The target is an MmcQ/YjbR family DNA-binding protein from Lactobacillaceae, possibly a single domain of it.

Target sequence: MIMNVPMNKLGLEGTQEVWIIDLKLNPELIGLLQQKRGYFPAYHMNKEHWSSVILNDETDFAELKNLIDDSYQITNS

The binder is a nanobody, numbered sequentially along its chain rather than by an antibody scheme.

Starting sequence: QVQLQESGGGLVQPGGSLRLSCAASGRTFEVLAMGWFRQAPGKGREFVASILWYRDITDYTDSVKGRFTISRDNAKNTMYLQMNNLKPEDTATYYCARLDIERRGGRNRLIDHWGQGTQVTVSS

Predicted complex (target, then binder):
């Protein structure tokens, strides 16, 4: 799911709106990703199985595309 | 430069249907996603539906699931929102949005675009 949300909804300072994508991922991968910049516990989903990813100029879109593929496989299996 | 033009809004009775269109024109790059948002008077803008261009993955806010369908026509560079079984609470200005990725030399840039909105009014 792609959403445009205020930064404070992600636990960040400010009310500027940012784009995010929510991905269902393997919990072990979520733990690793949350050490990375731009990856957050899910905005409104189960935080154990979901991660929110900020979409901006710093986003690694090749990595994001791979994560979208992984999430799609999990959701359809 | 991308420009988005919404159309298809109007006045309908409860239970009626409308089909919104969002046509994109101008220079384009890789499309990441498109979506529909709506804003009723005195309320904040809320997410309605989105589609990831990469795999046609669709998502909807709970209040429209089963009634609204997002789709696209790549040949016409257009996104649609089919709205069935409309209710008074669906009354809002509907905005389309588009996220593009511009690739320049090994760097990527996220660019968002918004339409100007189209009014949907559901009233008896």
């Amino acid at each position: 799911m792609i959403m445009n949300v205020p930064m404070n909804k992600l636990g960040l300072e400010g009310t500027q709106e940012v784009w995010i994508i929510d991905l269902k991922l393997n919990p072990e991968l979520i733990g690793l990703l949350q050490q990375k910049r731009g990856y957050f516990p899910a905005y409104h989903m189960n935080k154990e199985h979901w991660s929110s990813v900020i979409l901006n100029d710093e986003t690694d879109f090749a990595e994001l595309k791979n994560l979208i593929d992984d999430s799609y496989q999990i959701t359809n299996s | 430069q991308v420009q988005l033009q919404e159309s298809g809004g109007g006045l309908v009775q409860p239970g009626g249907s409308l089909r919104l269109s969002c046509a994109a024109s101008g220079r384009t790059f890789e499309v990441l996603a498109m979506g529909w948002f709506r804003q009723a008077p005195g309320k904040g803008r809320e997410f309605v539906a989105s589609i990831l261009w990469y795999r046609d993955i669709t998502d909807y806010t709970d209040s429209v699931k089963g009634r609204f369908t997002i789709s696209r026509d790549n040949a016409k560079n257009t996104m649609y929102l089919q709205m069935n079984n409309l209710k008074p609470e669906d009354t809002a200005t509907y905005y389309c949005a588009r996220l593009d990725i511009e690739r320049r030399g090994g760097r990527n840039r996220l660019i968002d675009h918004w339409g100007q909105g189209t009014q949907v009014t559901v009233s008896s």

The target's site combines strand residues, including Met1, Ile2, Trp19 and Ile21, with loop residue Leu55 and a helical face running from Phe61 to Asn76. Every structure and binding outcome here is computed, and nothing is measured. Each step alters the parent sequence, the best binder so far.

The first step changes Asp112 to Trp in CDR3, where the aspartate hydrogen-bonds to the target's Trp19 and rests against it. With this swap, predicted affinity falls. No reliable complex emerges, but tryptophan probably cannot replace the carboxylate as a hydrogen-bond acceptor. The parent stays.

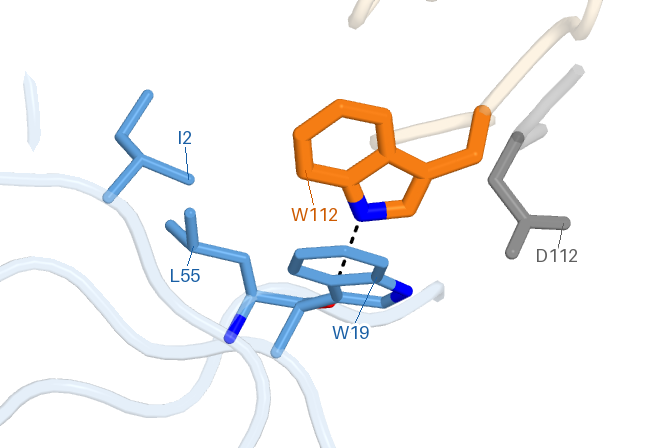
Asp112 to Trp near the target's Ile2, Trp19 and Leu55, with the old side chain gray, the new one orange and target residues blue. Each close-up shows one of several predicted models, with close polar atoms joined by dashes; the text follows the consensus of the predictions, so the two can differ.

The next step pairs Ser50 to Leu in CDR2 with Leu99 to Tyr in CDR3. The serine grazes the target's Met1 and Ile2, while the leucine lies against Trp19. Put simply, the pair is expected to make the binder stick less tightly, and is dropped. Its placement is uncertain, and either larger side chain could crowd the strands.

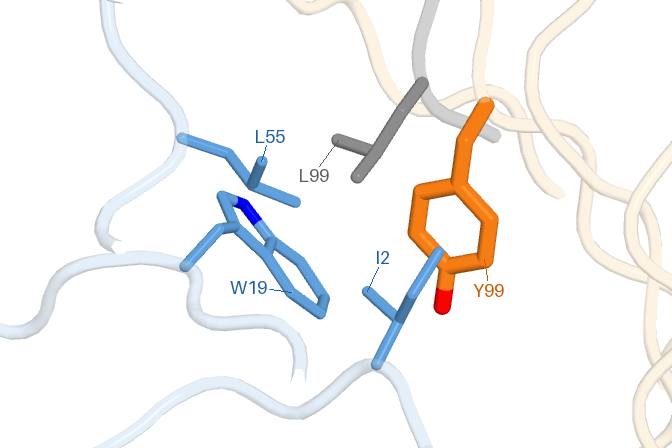
Leu99 to Tyr, with the target's Ile2, Trp19 and Leu55.

Ala97 to Phe now accompanies Asp112 to Trp, replacing two CDR3 residues that touch the target's Trp19. What this produces is weaker predicted binding, with no dependable docking. Trp112 already loses on its own, so the phenylalanine's effect is unclear. Neither is kept.

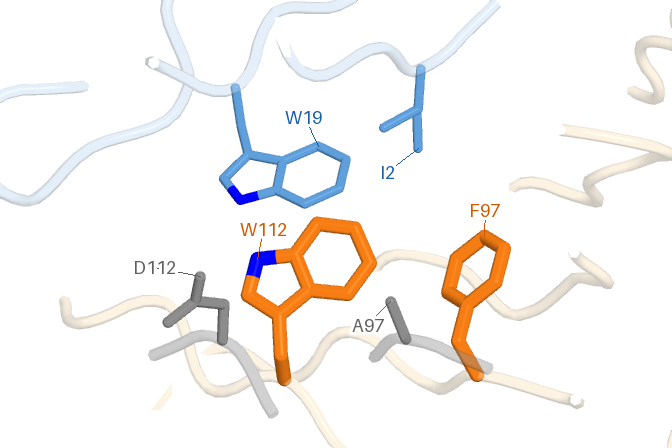
Asp112 to Trp and Ala97 to Phe, with the target's Ile2 and Trp19.

In CDR2, Tyr54 lies against the target's Lys65, Ile68 and Asp69, hydrogen-bonding to the last. When this step tries Tyr54 to Arg, modelled binding rises sharply. Arginine still packs against Lys65 and Ile68, but forms a salt bridge with Asp69 and a hydrogen bond to the Lys65 backbone. The binder's Leu32 also reaches the target's Ile21, Leu55 and Leu64. Adding charge pairing while preserving packing probably explains the gain. Arg54 enters the parent sequence.

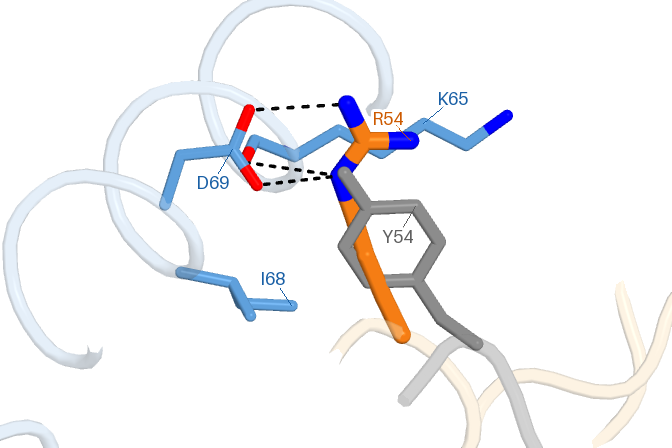
Tyr54 to Arg, with the target's Lys65, Ile68 and Asp69.

Next come Ile57 to Tyr in CDR2 and Asn108 to Pro in CDR3, whose old side chains touch the target's Tyr72 and Phe61, respectively. Through these swaps, predicted affinity declines. Tyr57 adds contact with Ile68 and hydrogen-bonds to Asp69, and Pro108 still meets Phe61, but the binder's Leu32 trades its recent contacts for Phe61. Proline may distort the loop, though its effect is not isolated. Both are discarded.

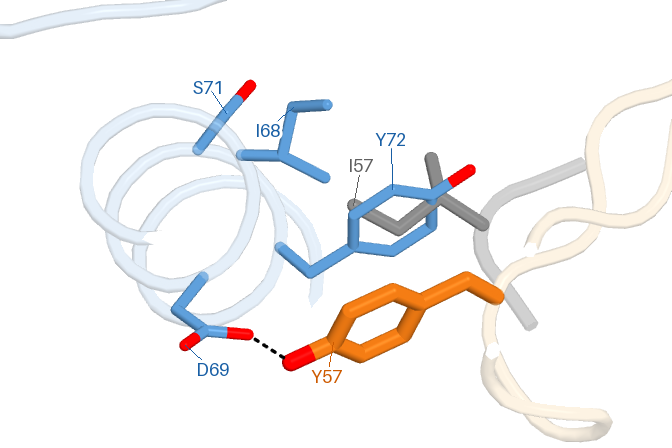
Ile57 to Tyr, with the target's Ile68, Asp69, Ser71 and Tyr72.

Ile57 to Tyr returns, now with Leu110 to Val in CDR3. The isoleucine touches the target's Tyr72, and the leucine touches Trp19, Leu55 and Phe61. Together, the swaps make the binder stick more tightly in the model. This time Tyr57 spans Ile68, Ser71, Tyr72 and Thr75, hydrogen-bonding to the serine and threonine, while Val110 retains Leu55 and Phe61. A ring bearing a hydroxyl plausibly suits this partly polar patch, although the credit cannot be divided here. Both swaps are carried forward.

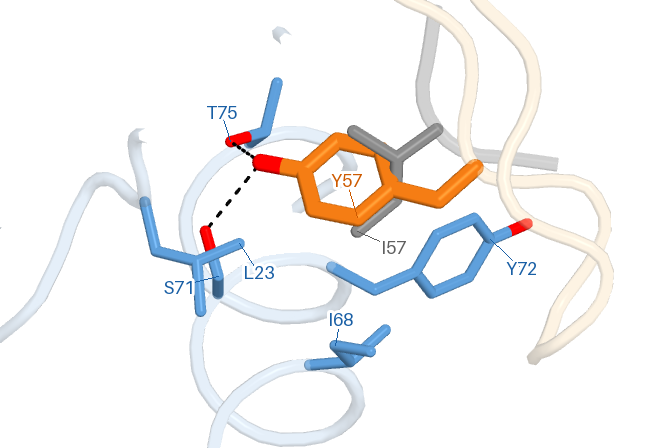
Ile57 to Tyr, with the target's Leu23, Ile68, Ser71, Tyr72 and Thr75.

Arg54 to Tyr and Val110 to Leu then restore two starting residues, replacing the binder's salt-bridging arginine and the valine against the target's Leu55 and Phe61. The result is much weaker computed binding, so the parent stands. Tyr54 offers Asp69 a hydrogen bond without charge pairing, and Leu110 touches Leu55 and Asn56 but misses Phe61. Both losses may contribute.

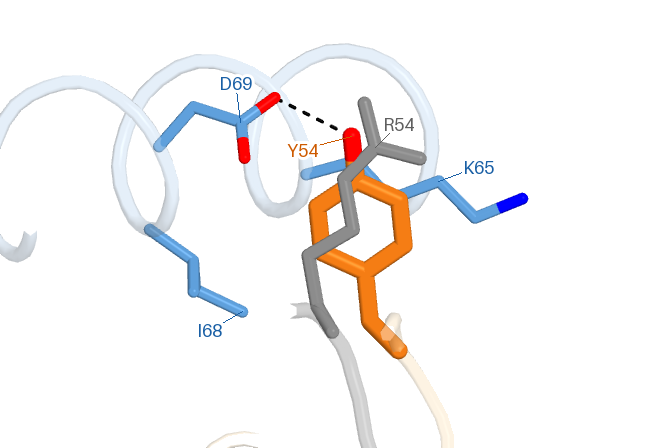
Arg54 to Tyr, with the target's Lys65, Ile68 and Asp69.

The following step tries Ala33 to Lys in CDR1, where the alanine's methyl group meets the target's Ile2. Predicted binding drops steeply, and no convincing arrangement is found. A long, charged side chain probably fits poorly at this small hydrophobic contact. Alanine stays.

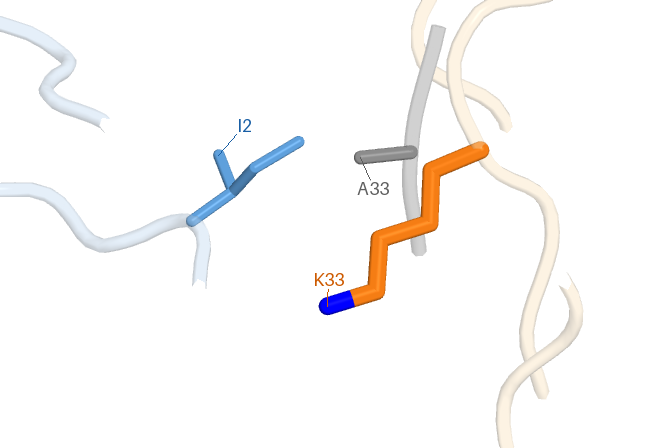
Ala33 to Lys, with the target's Ile2.

Arg54 to Lys and Asp112 to Lys replace binder residues that engage the target's Asp69 and Trp19, respectively. Under these swaps, modelled affinity falls greatly, and both are rejected. Lys54 keeps the salt bridge but loses the packing on Lys65 and Ile68, while Lys112 touches Trp19 without hydrogen-bonding. The binder's Arg55 also loses its bridge to Asp69. Positive charge alone may not suffice at 54, but the second swap clouds that inference.

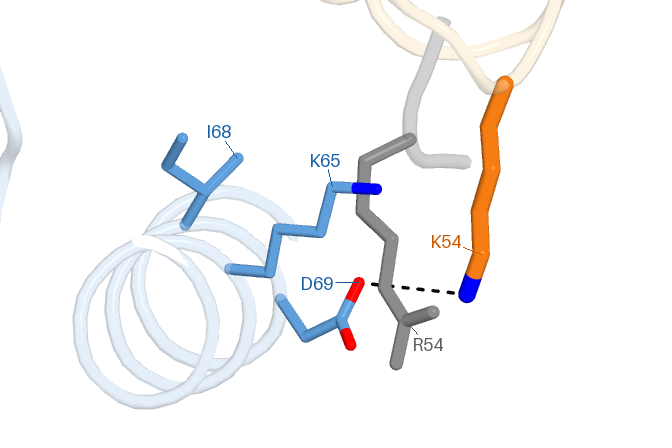
Arg54 to Lys, with the target's Lys65, Ile68 and Asp69.

Arg54 to Tyr is now made alone, at the contact with the target's Lys65, Ile68 and Asp69. This is predicted to loosen the binder's hold, so arginine remains. Tyrosine touches all three residues but cannot form the salt bridge, the likely cost. The loss is smaller than when Leu110 accompanies it, suggesting that Val110 helps.

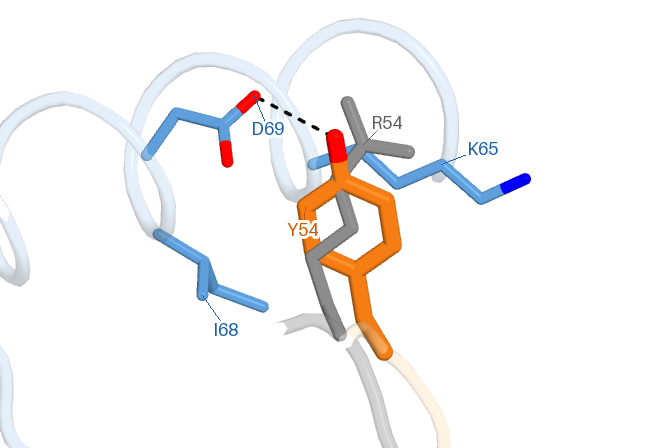
Arg54 to Tyr, beside the target's Lys65, Ile68 and Asp69.

Asn108 to Ser shortens a CDR3 side chain resting on the target's Phe61. What it produces is weaker expected binding, and it is set aside. Serine still touches Phe61, so the local contacts do not explain the result. Elsewhere, the binder's Arg54 loses contact with the target's Lys65, and Tyr57 with Thr75, hinting at a shifted fit.

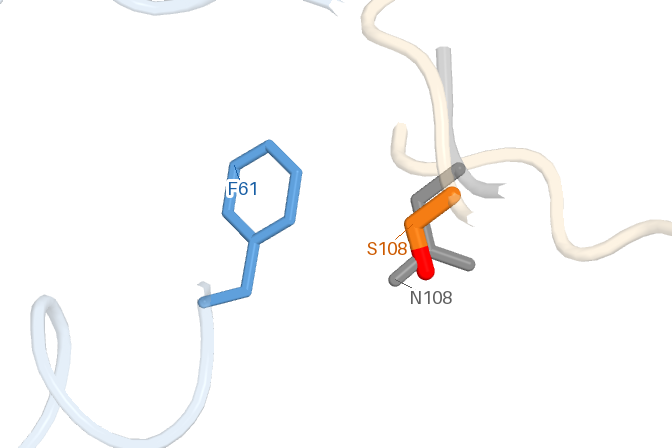
Asn108 to Ser, with the target's Phe61.

The next step tries Leu99 to Phe, where the leucine now touches the target's Ile2 and Trp19. Binding drops heavily in the model. Phenylalanine keeps both partners, but the binder's Ala33 and Phe37 lose Ile2, and its Leu52 trades Ile21 for Ile2. A rigid ring may displace its neighbours, which would also fit the earlier Tyr99 variant. Leucine is retained.

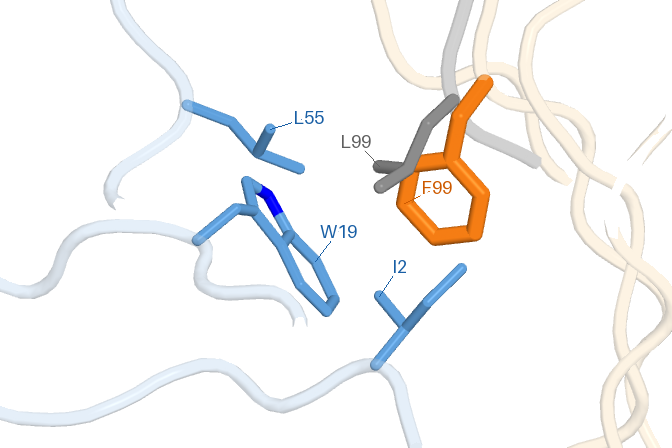
Leu99 to Phe, with the target's Ile2, Trp19 and Leu55.

Arg55 to Lys and Tyr57 to His both alter CDR2. The arginine bridges to the target's Asp69 and leans on Tyr72, while the tyrosine hydrogen-bonds to Ser71 and Thr75. With this pair, predicted affinity falls a long way. Lys55 makes no lasting contact, and His57 touches Asp69 and Tyr72, hydrogen-bonding to the aspartate instead. Both replacements probably lack the reach of the originals, and neither is adopted.

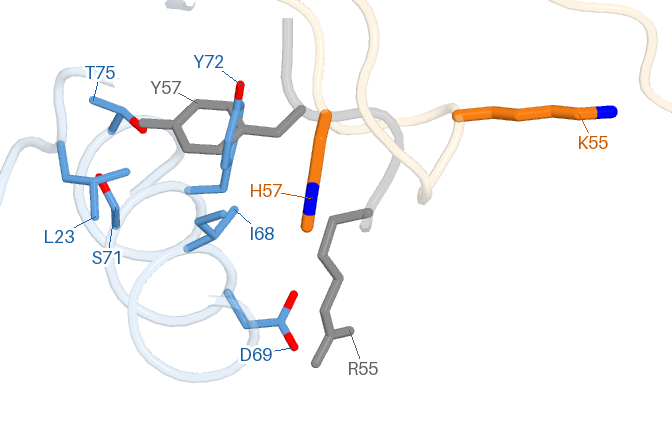
Tyr57 to His and Arg55 to Lys, with target residues including Asp69, Ser71, Tyr72 and Thr75.

Arg54 to Tyr is then combined with Tyr57 to Ile, replacing binder residues that bond to the target's Asp69, Ser71 and Thr75. The binder is expected to stick far less tightly, and the parent is unchanged. Tyr54 again lacks the salt bridge, and Ile57 touches only Tyr72. The loss exceeds that from Tyr54 alone, supporting a contribution from Tyr57.

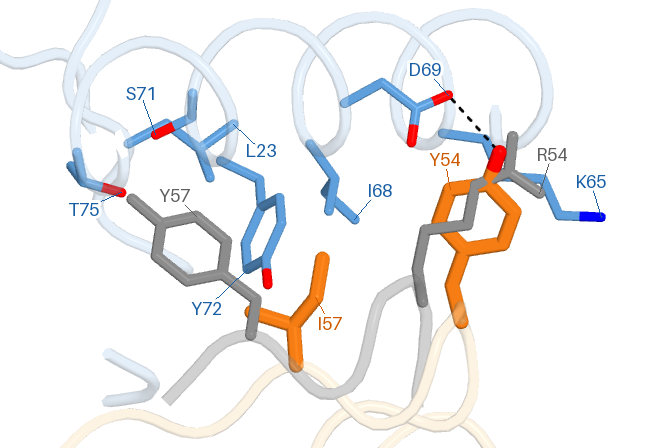
Tyr57 to Ile and Arg54 to Tyr, with target residues including Lys65, Asp69, Ser71, Tyr72 and Thr75.

Trp53 to Ser changes a CDR2 residue that has no persistent contact with the target. The swap yields tighter predicted binding. Serine makes no lasting contact either, so the contacts offer no explanation, though removing bulk might let the loop settle. Ser53 joins the parent sequence.

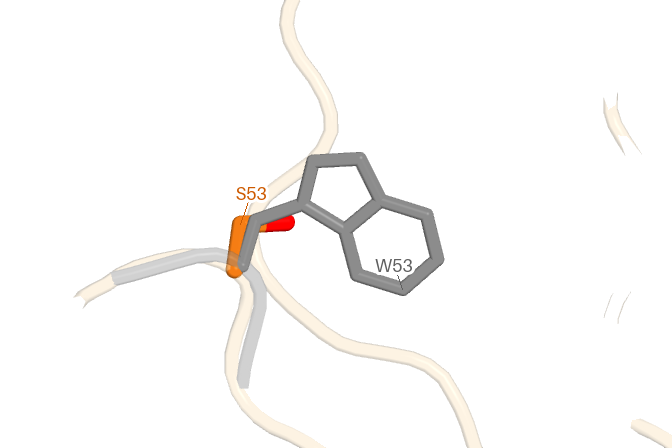
Trp53 to Ser, with no target residue close enough to be drawn.

Leu52 to Gln is paired with Tyr57 to Trp in CDR2. The leucine rests on the target's Ile21 and Ile68, and the tyrosine covers Ser71, Tyr72 and Thr75. With both in place, computed binding drops sharply, leaving no trustworthy complex. Glutamine brings polarity to a hydrophobic patch and tryptophan lacks the hydroxyl, so either could be responsible. The parent is kept.

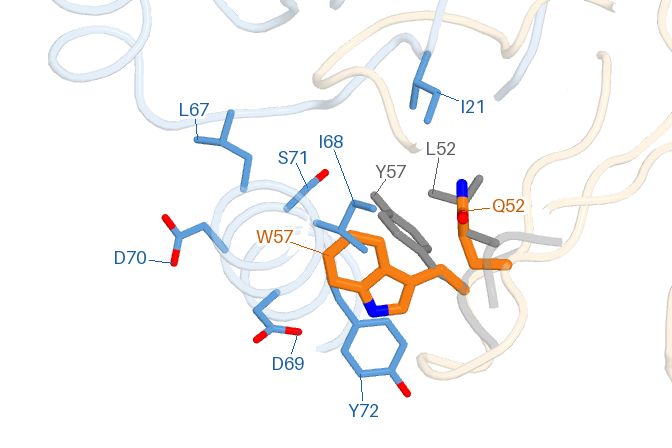
Tyr57 to Trp and Leu52 to Gln, laid onto the parent's pose, with target residues including Ile21, Ile68, Ser71 and Tyr72.

The best design therefore carries Trp53 to Ser, Tyr54 to Arg, Ile57 to Tyr and Leu110 to Val. Its interface is confidently modelled, and its predicted binding is far stronger than the starting nanobody's.

Final sequence: QVQLQESGGGLVQPGGSLRLSCAASGRTFEVLAMGWFRQAPGKGREFVASILSRRDYTDYTDSVKGRFTISRDNAKNTMYLQMNNLKPEDTATYYCARLDIERRGGRNRVIDHWGQGTQVTVSS

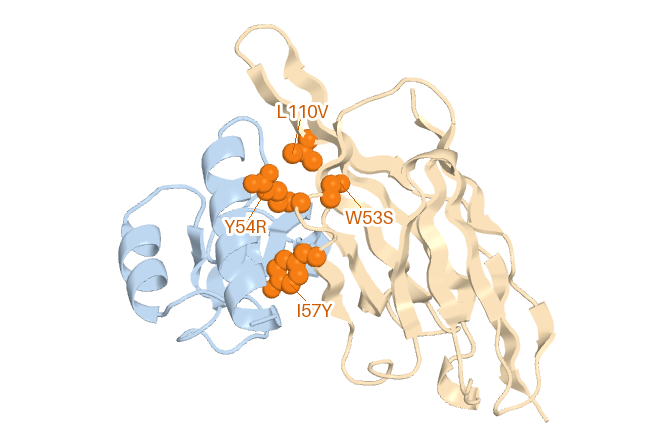
The final complex, with the target pale blue, the binder pale orange and side chains that differ from the start as orange spheres.

Along the target's helix, the predictions favor binder arginines at 54 and 55 to pair with Asp69 while packing nearby, and tyrosine at 57 to cover Tyr72 and hydrogen-bond to Ser71 and Thr75. Serine is preferred to tryptophan at 53. Near the target's Leu55 and Phe61, they favor the binder's Val110 and Asn108. Against the strands, they favor modest hydrophobic side chains, namely the binder's Ala33, Leu52 and Leu99, with Asp112 hydrogen-bonding to the target's Trp19. They argue against new aromatic bulk around Trp19, charge beside Ile2, and swaps that give up the salt bridges to Asp69.